# An antibody Fv against the leucine-bearing loop of LCK_01291

A leucine on a short loop between helices marked the centre of this site on the UPF0122 protein LCK_01291, from Lactobacillaceae. A glutamate-rich helix led into the loop, a polar helix led out, and both chains of an antibody Fv gathered around it.

Target sequence: MNFEEKNRINGLFGFYGELLTTKQQDYLRYYFEDDYSIVEIAEAELVSRQAVSDNIKRGIDQLVKYEHVLHLQRNFEARSAIEKQVQAYIDLHYRDDETLKQLVSQLLAHEIED

Starting Fv: VH: QVQLVQSGAEVKKPGASVKVSCKASGYSFGKRSINWVRQAPGQGLEWMGWIMLLTGRTDYAQKVQGRVTMTADTSTSTAYMDLRSLRSDDTAVYYCAREIISDDGKLSVVWGQGTTVTVSS VL: DIVMTQTPLSLSVTPGQPASISCKSSQSLVDDDGYNYLYWYLQKPGQPPQLLIYEASNRASGVPDRFSGSGSGTDFTLKISRVEAEDVGIYYCMQQLERPYTFGQGTKVEIK

Predicted structure:
């Protein structure tokens, strides 16, 4: 798995990880966050290398399936891009409008909070 | 070959603490885990908890939660199990165990020799 | 916690005869990956436990082929095709699907 694929999956884990089984969460965390190899996970959890590999694959497939249905990552990225454009536009054309700046700030805080 | 050598037998009074060591020899601790399992006299096996050596993440059985701390020192290849507020029903043989993949590609478990802890008034 | 129930709790066997031990879990030990997280251990007199079977049916390193595991979900069996004197001890099943990991009560196997 290349670096870009690993980053994409790790991002999906950030949105959907809690929807996975406990074993899927643990193995994906070891593999993507803790940089454990398949062999190292197998020895840490007393499972065969094949069971670790299959569990990770199923966990990844499940994360991709959730994103295909829910689009939380895609929508977050798209919204973040628009928010930057809005901020730039406000800074250029409405820099003295503190009410507008406050409302946009509140919107961003609401989006991050849960 | 990986071997786990545990500290010697302990006799303690109720309310005291015990710290059992488990030293790995022949290989580095690495990114492995250590399980702790105990066995009261004439009784079955009871899983106490687990520590992931690289991250320090632990999980403990509910029965000992709040009284046990599992730690590791990778520089000395030694894991520790510290059990506090001892009670007479903590009298047991305490084992450490480490999972490995053997040369034939199959799983195996290496066990320490066990540490007898006796809690008596 | 997942409760593991073994039957029988004691078994007396004539050398060379088969033996069978049952283990039942309070919930399925199959994860979404299709693997059964069920393990068998033997504790010989005066020794630490030793792993016999992992993932319900795979023999651990160095374990003779007279030992076999089977079953899925909640019902599992350990079979010894021809019991030998060195097989005497207490057999435990154990689940590793979720923590806390739990053992069955043990089955004592003796030679008649």
């Amino acid at each position: 798995m290349n670096f870009e694929e690993k980053n994409r999956i790790n991002g999906l884990f950030g949105f959907y990880g809690e929807l996975l089984t406990t074993k899927q969460q643990d193995y994906l965390r070891y593999y993507f966050e803790d940089d454990y190899s398949i062999v190292e996970i197998a020895e840490a959890e007393l499972v065969s290398r094949q069971a670790v590999s299959d569990n990770i694959k199923r966990g990844i497939d499940q994360l991709v399936k959730y994103e295909h249905v829910l689009h939380l990552q895609r929508n977050f990225e798209a919204r973040s891009a628009i928010e930057k454009q809005v901020q730039a536009y406000i800074d250029l054309h409405y820099r003295d409008d503190e009410t507008l700046k406050q409302l946009v700030s509140q919107l961003l805080a609401h989006e991050i909070e849960d | 070959q990986v071997q786990l050598v545990q500290s010697g037998a302990e006799v303690k009074k109720p309310g005291a603490s015990v710290k059992v060591s488990c030293k790995a020899s022949g290989y580095s601790f690495g990114k492995r885990s250590i399980n702790w399992v105990r066995q009261a006299p004439g009784q079955g096996l009871e899983w106490m908890g687990w520590i992931m050596l690289l991250t320090g993440r632990t999980d403990y059985a509910q029965k000992v939660q709040g009284r046990v701390t599992m730690t590791a020192d990778t520089s000395t290849s030694t894991a520790y199990m510290d059990l506090r507020s001892l009670r007479s029903d903590d009298t047991a043989v305490y084992y450490c165990a480490r999972e490995i993949i053997s040369d034939d590609g199959k799983l195996s478990v290496v066990w320490g020799q066990g540490t007898t802890v006796t809690v008596s008034s | 916690d997942i409760v593991m129930t073994q039957t029988p709790l004691s078994l007396s066997v004539t050398p060379g005869q088969p033996a069978s031990i049952s283990c039942k879990s309070s919930q399925s030990l199959v994860d979404d990956d299709g693997y059964n997280y069920l393990y068998w251990y033997l504790q010989k007199p005066g020794q630490p436990p030793q792993l016999l079977i992992y993932e319900a049916s795979n023999r651990a390193s160095g374990v003779p082929d007279r030992f076999s595991g089977s079953g899925s979900g909640t019902d599992f069996t350990l079979k010894i095709s021809r019991v030998e004197a060195e097989d005497v001890g207490i057999y435990y099943c154990m689940q590793q699907l979720e923590r806390p990991y739990t053992f069955g009560q043990g089955t004592k196997v003796e030679i008649k």

All structures and outcomes here were computed rather than measured, and real binding may differ. Binder residues carry H: or L: for the heavy or light chain, target residues have no prefix, and numbering is sequential along each chain. Each variant was made from, and compared with, the best design so far, called the working design.

## The central loop and its flanking helices

Incorporating H:isoleucine 101 to valine, H:glycine 105 to leucine, H:leucine 107 to aspartate and L:tyrosine 101 to leucine was predicted to reduce affinity sharply. H:Ile101 had rested against Glu43 and Arg49, H:Gly105 had grazed Arg49, H:Leu107 had covered Leu46 and Val47, and L:Tyr101 had hydrogen-bonded to Glu45. The variant could not be placed reliably. A carboxylate against the hydrophobic loop was a plausible cause, though no replacement was isolated.

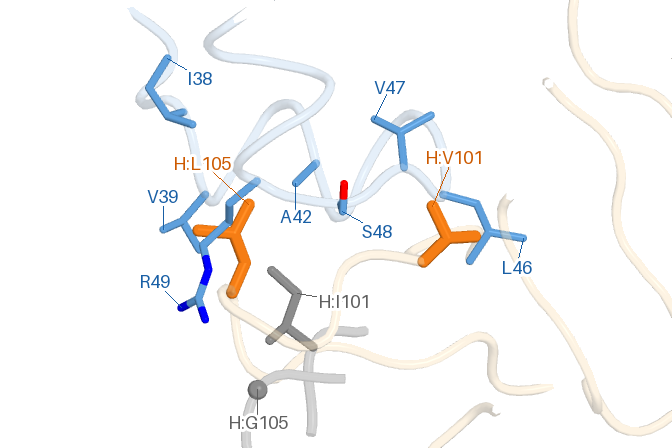
H:isoleucine 101 to valine and H:glycine 105 to leucine, overlaid on the earlier pose near Val39, Ala42 and Arg49, with old side chains gray, new ones orange and target residues blue. In every panel, a dashed line is a polar contact in that particular model; the discussion ignores those that don't recur across predictions.

Applied together, H:isoleucine 101 to glutamate, L:tyrosine 39 to leucine, L:glutamate 55 to alanine and L:arginine 99 to glutamine were predicted to be highly detrimental to binding. No dependable pose emerged. The light chain gave up groups that had hydrogen-bonded to the Leu46 backbone (L:Tyr39) and Ser48 (L:Glu55), and the charge paired with Asp26 and Glu45 (L:Arg99). H:Glu101 would also have put an acid beside Glu43.

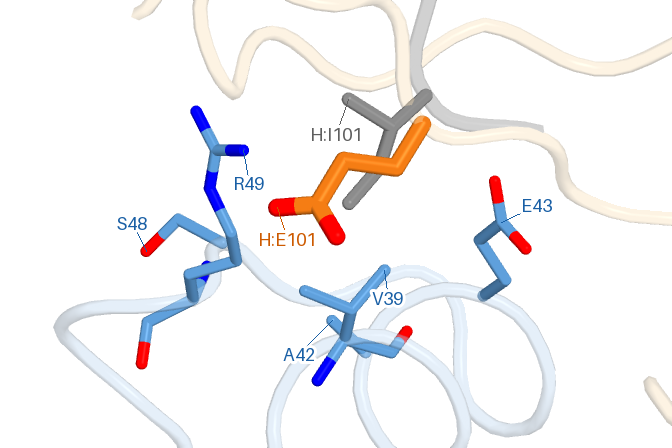
H:isoleucine 101 to glutamate, overlaid on the earlier pose near Glu43 and Arg49.

With L:aspartate 33 to glutamate alone, the modelled binder fell far below the working design. The aspartate, in CDR-L1, had lain against Asn55 and hydrogen-bonded to it; glutamate gave no trustworthy complex. Since the charge was unchanged, the longer reach of the carboxylate was the likely problem.

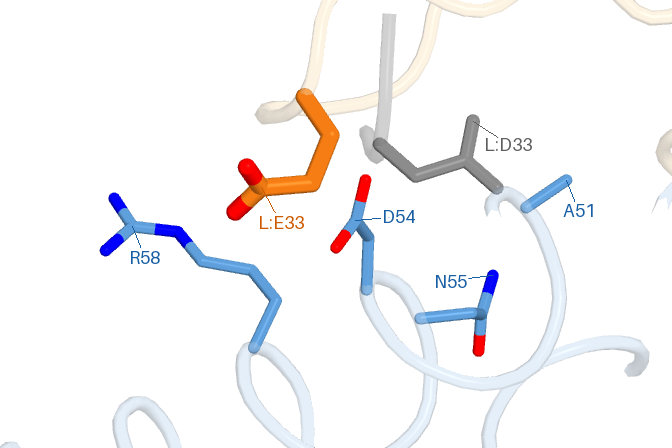
L:aspartate 33 to glutamate beside Asp54, Asn55 and Arg58.

Introducing H:serine 33 to threonine, H:isoleucine 100 to proline, H:leucine 107 to lysine and L:aspartate 31 to asparagine left predicted affinity about the same. H:Thr33 kept the hydrogen bond to the Ala44 backbone, while H:Lys107 still lay on Leu46 and bonded to the Val47 backbone. L:Asn31 switched from Asn55 to Thr21 and Lys23. Next to the proline, H:Ile101 lost its hold on Glu43. Gains and losses apparently cancelled, and the starting design stayed.

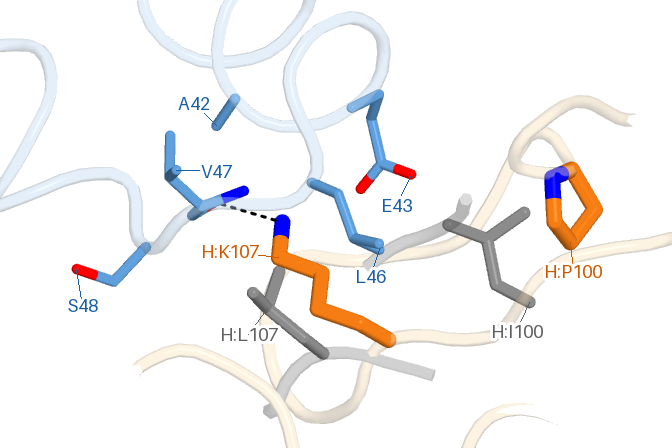
H:leucine 107 to lysine and H:isoleucine 100 to proline near Glu43, Leu46 and Val47.

## CDR-H3 against Leu46

On its own, H:glutamate 99 to arginine was predicted to be very harmful to binding. The glutamate had packed against Leu46, and the variant had no convincing pose. Although a cation might seem suited to the nearby acidic helix, arginine was probably too bulky here.

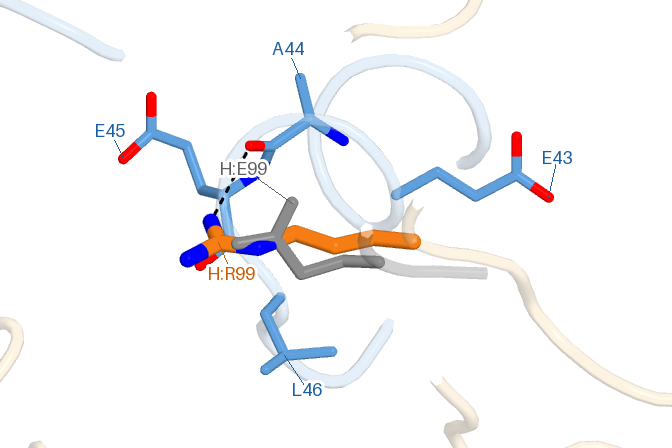
H:glutamate 99 to arginine beside Glu43, Ala44, Glu45 and Leu46.

The variant carrying H:leucine 107 to arginine badly underperformed the working design in the prediction. Leucine had offered Leu46 and Val47 a nonpolar surface, whereas arginine left the binding mode uncertain. Lysine had been tolerated alongside other replacements, so the broad guanidinium group may have mattered more than the charge.

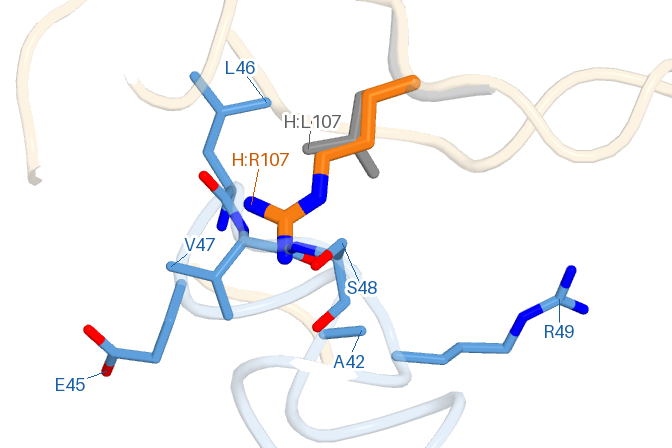
H:leucine 107 to arginine, overlaid on the earlier pose near Leu46 and Val47.

Incorporating H:glutamate 99 to threonine raised predicted affinity, and this variant became the working design. Threonine kept the Leu46 contact and added packing against Glu43, while L:Tyr35 picked up Gln50. A short, neutral side chain presumably spared the cost of holding a carboxylate between a leucine and an acidic helix.

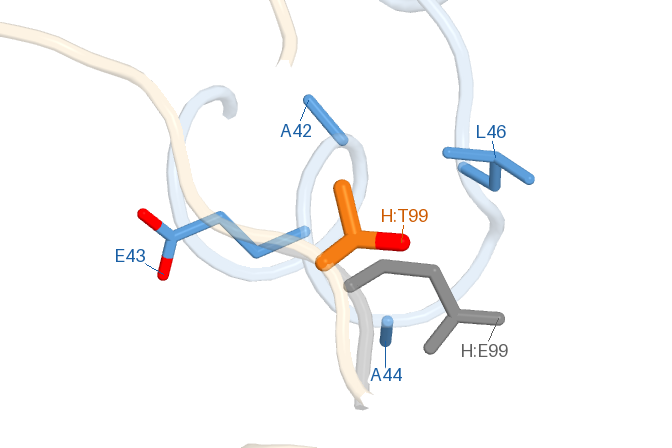
H:glutamate 99 to threonine beside Glu43 and Leu46.

## CDR-L1 and the heavy-chain rim

In combination, L:tyrosine 35 to isoleucine, L:tyrosine 39 to aspartate, L:tyrosine 54 to glutamate and L:leucine 97 to valine were predicted to damage binding severely. L:Tyr35 had spanned Gln50, Ala51 and Asp54, hydrogen-bonding to the last, and L:Tyr39 had held Leu46. L:Tyr54 and L:Leu97 had only brushed Ser48 and Lys23, respectively. With no reliable pose, the loss of aromatic surface and the added negative charge remained suspects only.

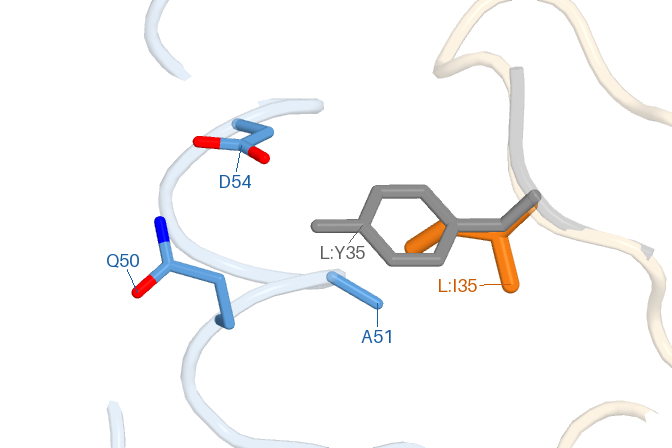
L:tyrosine 35 to isoleucine, overlaid on the earlier pose near Gln50, Ala51 and Asp54.

With L:aspartate 33 to asparagine, the modelled binder outperformed the working design and took its place. The residue left Asn55 to lie against Asp54 and Arg58, hydrogen-bonding to the arginine, and L:Tyr37 gained a bond to Asn55. A neutral amide could probably approach Asp54 more comfortably than either aspartate or glutamate.

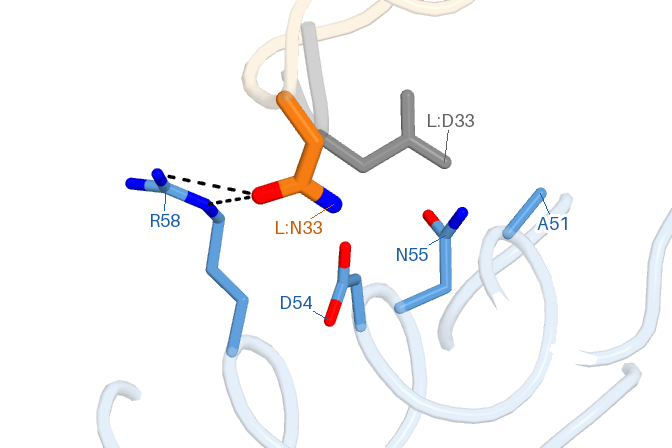
L:aspartate 33 to asparagine beside Asp54, Asn55 and Arg58.

Adding H:serine 28 to threonine, H:glycine 30 to lysine, H:arginine 57 to lysine and H:serine 108 to glycine made little difference to expected affinity, and none was kept. The first two positions made no lasting target contact before or after, and H:Gly108 merely skimmed Leu46. H:Lys57 formed a salt bridge with Asp26 but stayed near the like charge of Arg29.

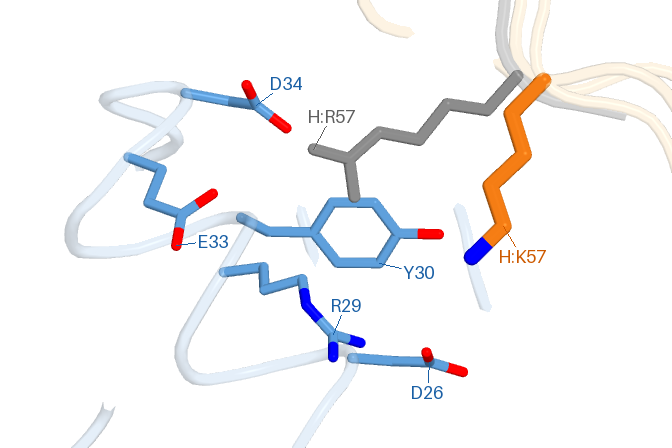
H:arginine 57 to lysine near Asp26, Arg29 and Tyr30.

Applied alone, L:tyrosine 37 to glutamate was predicted to be strongly detrimental to binding. The tyrosine had packed against Lys23 and Val47 and hydrogen-bonded to Asn55; glutamate scarcely reached Val47 and formed no salt bridge with Lys23. The ring seemed to tie these parts of the site together as a flexible acid could not.

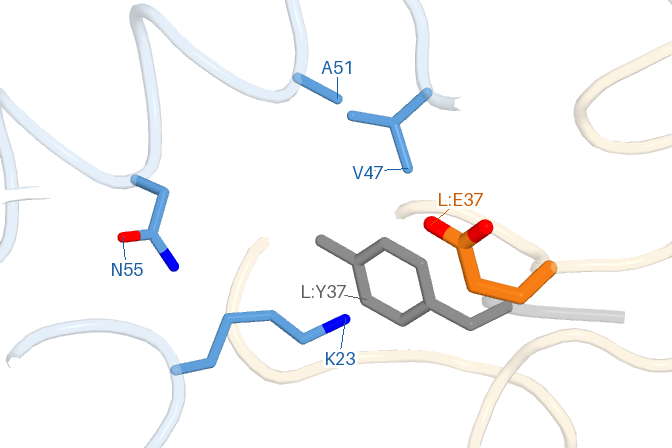
L:tyrosine 37 to glutamate among Lys23, Val47, Ala51 and Asn55.

## The acidic helix and the edges of the site

Given H:leucine 54 to asparagine, H:threonine 99 to alanine, L:glutamine 96 to alanine and L:leucine 97 to phenylalanine, the binder was predicted to outperform the working design, and all four were carried forward. H:Asn54 turned a marginal contact with Tyr36 into a hydrogen bond. H:Ala99 lost a bond to the Glu43 backbone but still packed against Glu43 and Leu46. L:Ala96 gave up bonds to Lys23 and Glu45, while L:Phe97 took over Lys23 through packing and a backbone hydrogen bond. H:Arg32 also replaced H:Lys31 as the salt-bridge partner of Glu40. No single replacement could be credited.

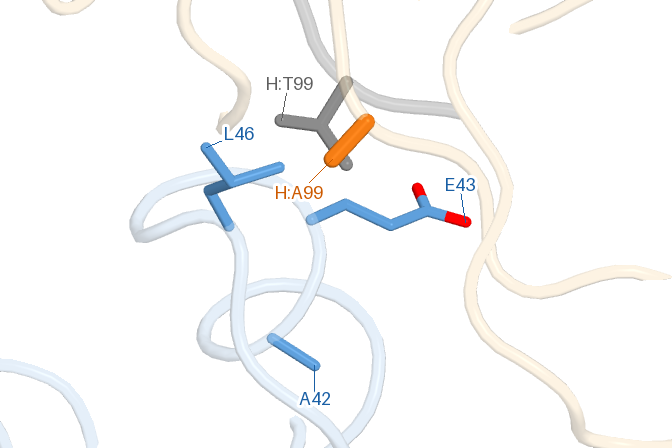
H:threonine 99 to alanine beside Ala42, Glu43 and Leu46.

Incorporating H:arginine 32 to phenylalanine, H:alanine 99 to leucine, H:isoleucine 100 to tyrosine and L:tyrosine 101 to tryptophan lowered computed affinity. H:Phe32 still touched Glu43, but the salt bridges to Glu40 and Glu43 were gone. H:Leu99 and H:Tyr100 found no new partners, while L:Trp101 added contact with Glu45. H:Ile101 slipped off Val39 and Ala42, and H:Leu107 off Leu46, suggesting that crowding compounded the lost charge pairing.

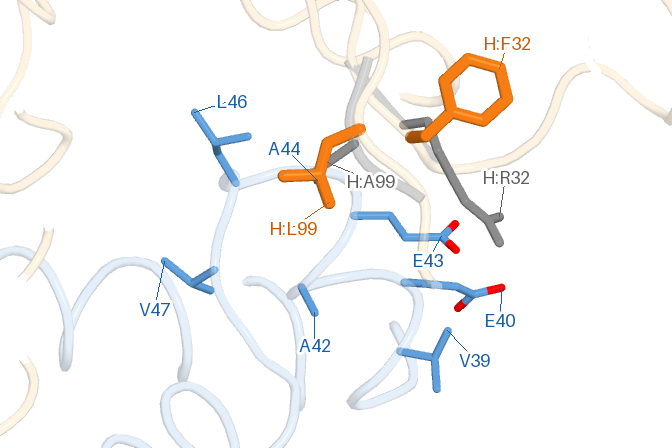
H:alanine 99 to leucine and H:arginine 32 to phenylalanine near Glu40, Glu43 and Leu46.

Together, H:arginine 32 to leucine, H:alanine 99 to arginine, L:tyrosine 35 to leucine and L:methionine 94 to glycine were predicted to impair binding greatly. H:Leu32 kept its packing without the salt bridges, L:Leu35 lost Gln50 and Asp54 while reaching Val47, and L:Gly94 dropped a faint contact with Leu46. H:Arg99 bonded to the Ala44 backbone as H:Ser33 and H:Trp50 lost their bonds there, consistent with a large side chain displacing its neighbours.

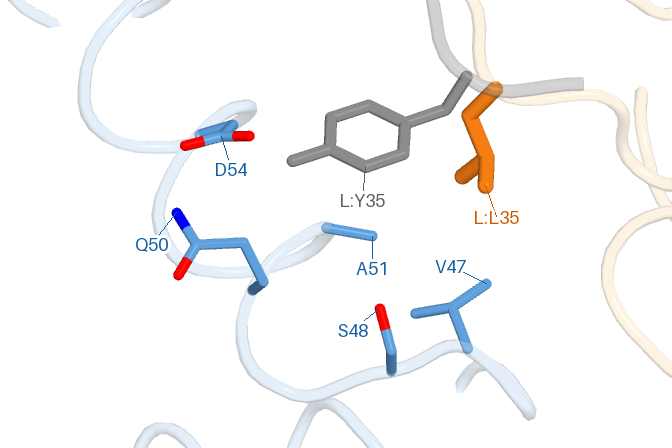
L:tyrosine 35 to leucine near Val47, Gln50, Ala51 and Asp54.

With H:arginine 57 to glycine, the modelled binder performed like the working design, which was retained. The arginine had only grazed Tyr30 and glycine made no persistent contact, so this CDR-H2 side chain appeared dispensable.

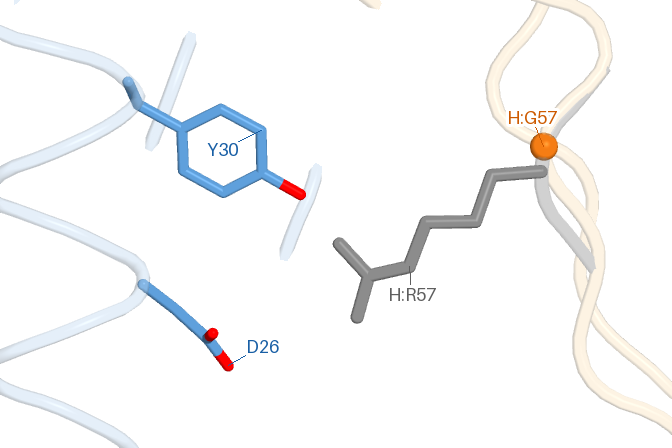
H:arginine 57 to glycine near Asp26 and Tyr30.

## The whole interface

The best design overall differed from the start by H:Asn54, H:Ala99, L:Asn33, L:Ala96 and L:Phe97. It was predicted to bind far better than the starting Fv, with a confidently modelled interface.

Final Fv: VH: QVQLVQSGAEVKKPGASVKVSCKASGYSFGKRSINWVRQAPGQGLEWMGWIMLNTGRTDYAQKVQGRVTMTADTSTSTAYMDLRSLRSDDTAVYYCARAIISDDGKLSVVWGQGTTVTVSS VL: DIVMTQTPLSLSVTPGQPASISCKSSQSLVDDNGYNYLYWYLQKPGQPPQLLIYEASNRASGVPDRFSGSGSGTDFTLKISRVEAEDVGIYYCMQAFERPYTFGQGTKVEIK

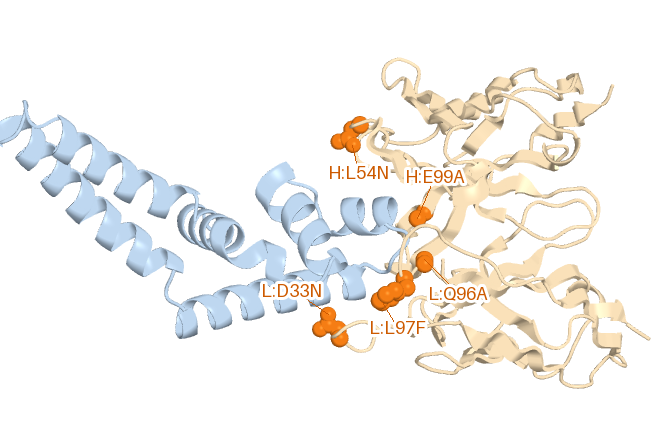
The final complex, with the target pale blue, the binder pale orange and side chains that differ from the start as orange spheres.

The predictions favored a close-fitting surround for Leu46: a small, neutral alanine or threonine at H:99, with H:Leu107 and L:Tyr101 alongside. Hydrogen bonds from H:Ser33, H:Trp50, L:Tyr39 and L:Glu55 held the target backbone at Ala44, Leu46 and Ser48. Along the acidic helix, the preferred designs kept the positive charge of H:Arg32 and the hydrophobic packing of H:Ile101, though neither was varied alone.

On the light-chain side, the predictions favored neutral asparagine at L:33 near Asp54, tyrosine at L:37 and, less certainly, tyrosine at L:35. H:Asn54 against Tyr36 and L:Phe97 against Lys23 were supported only as part of a group, and H:57 mattered little. The clearest things to avoid were arginine at H:99 or H:107 and glutamate at H:99, L:33 or L:37, even where an opposite charge on the target lay nearby.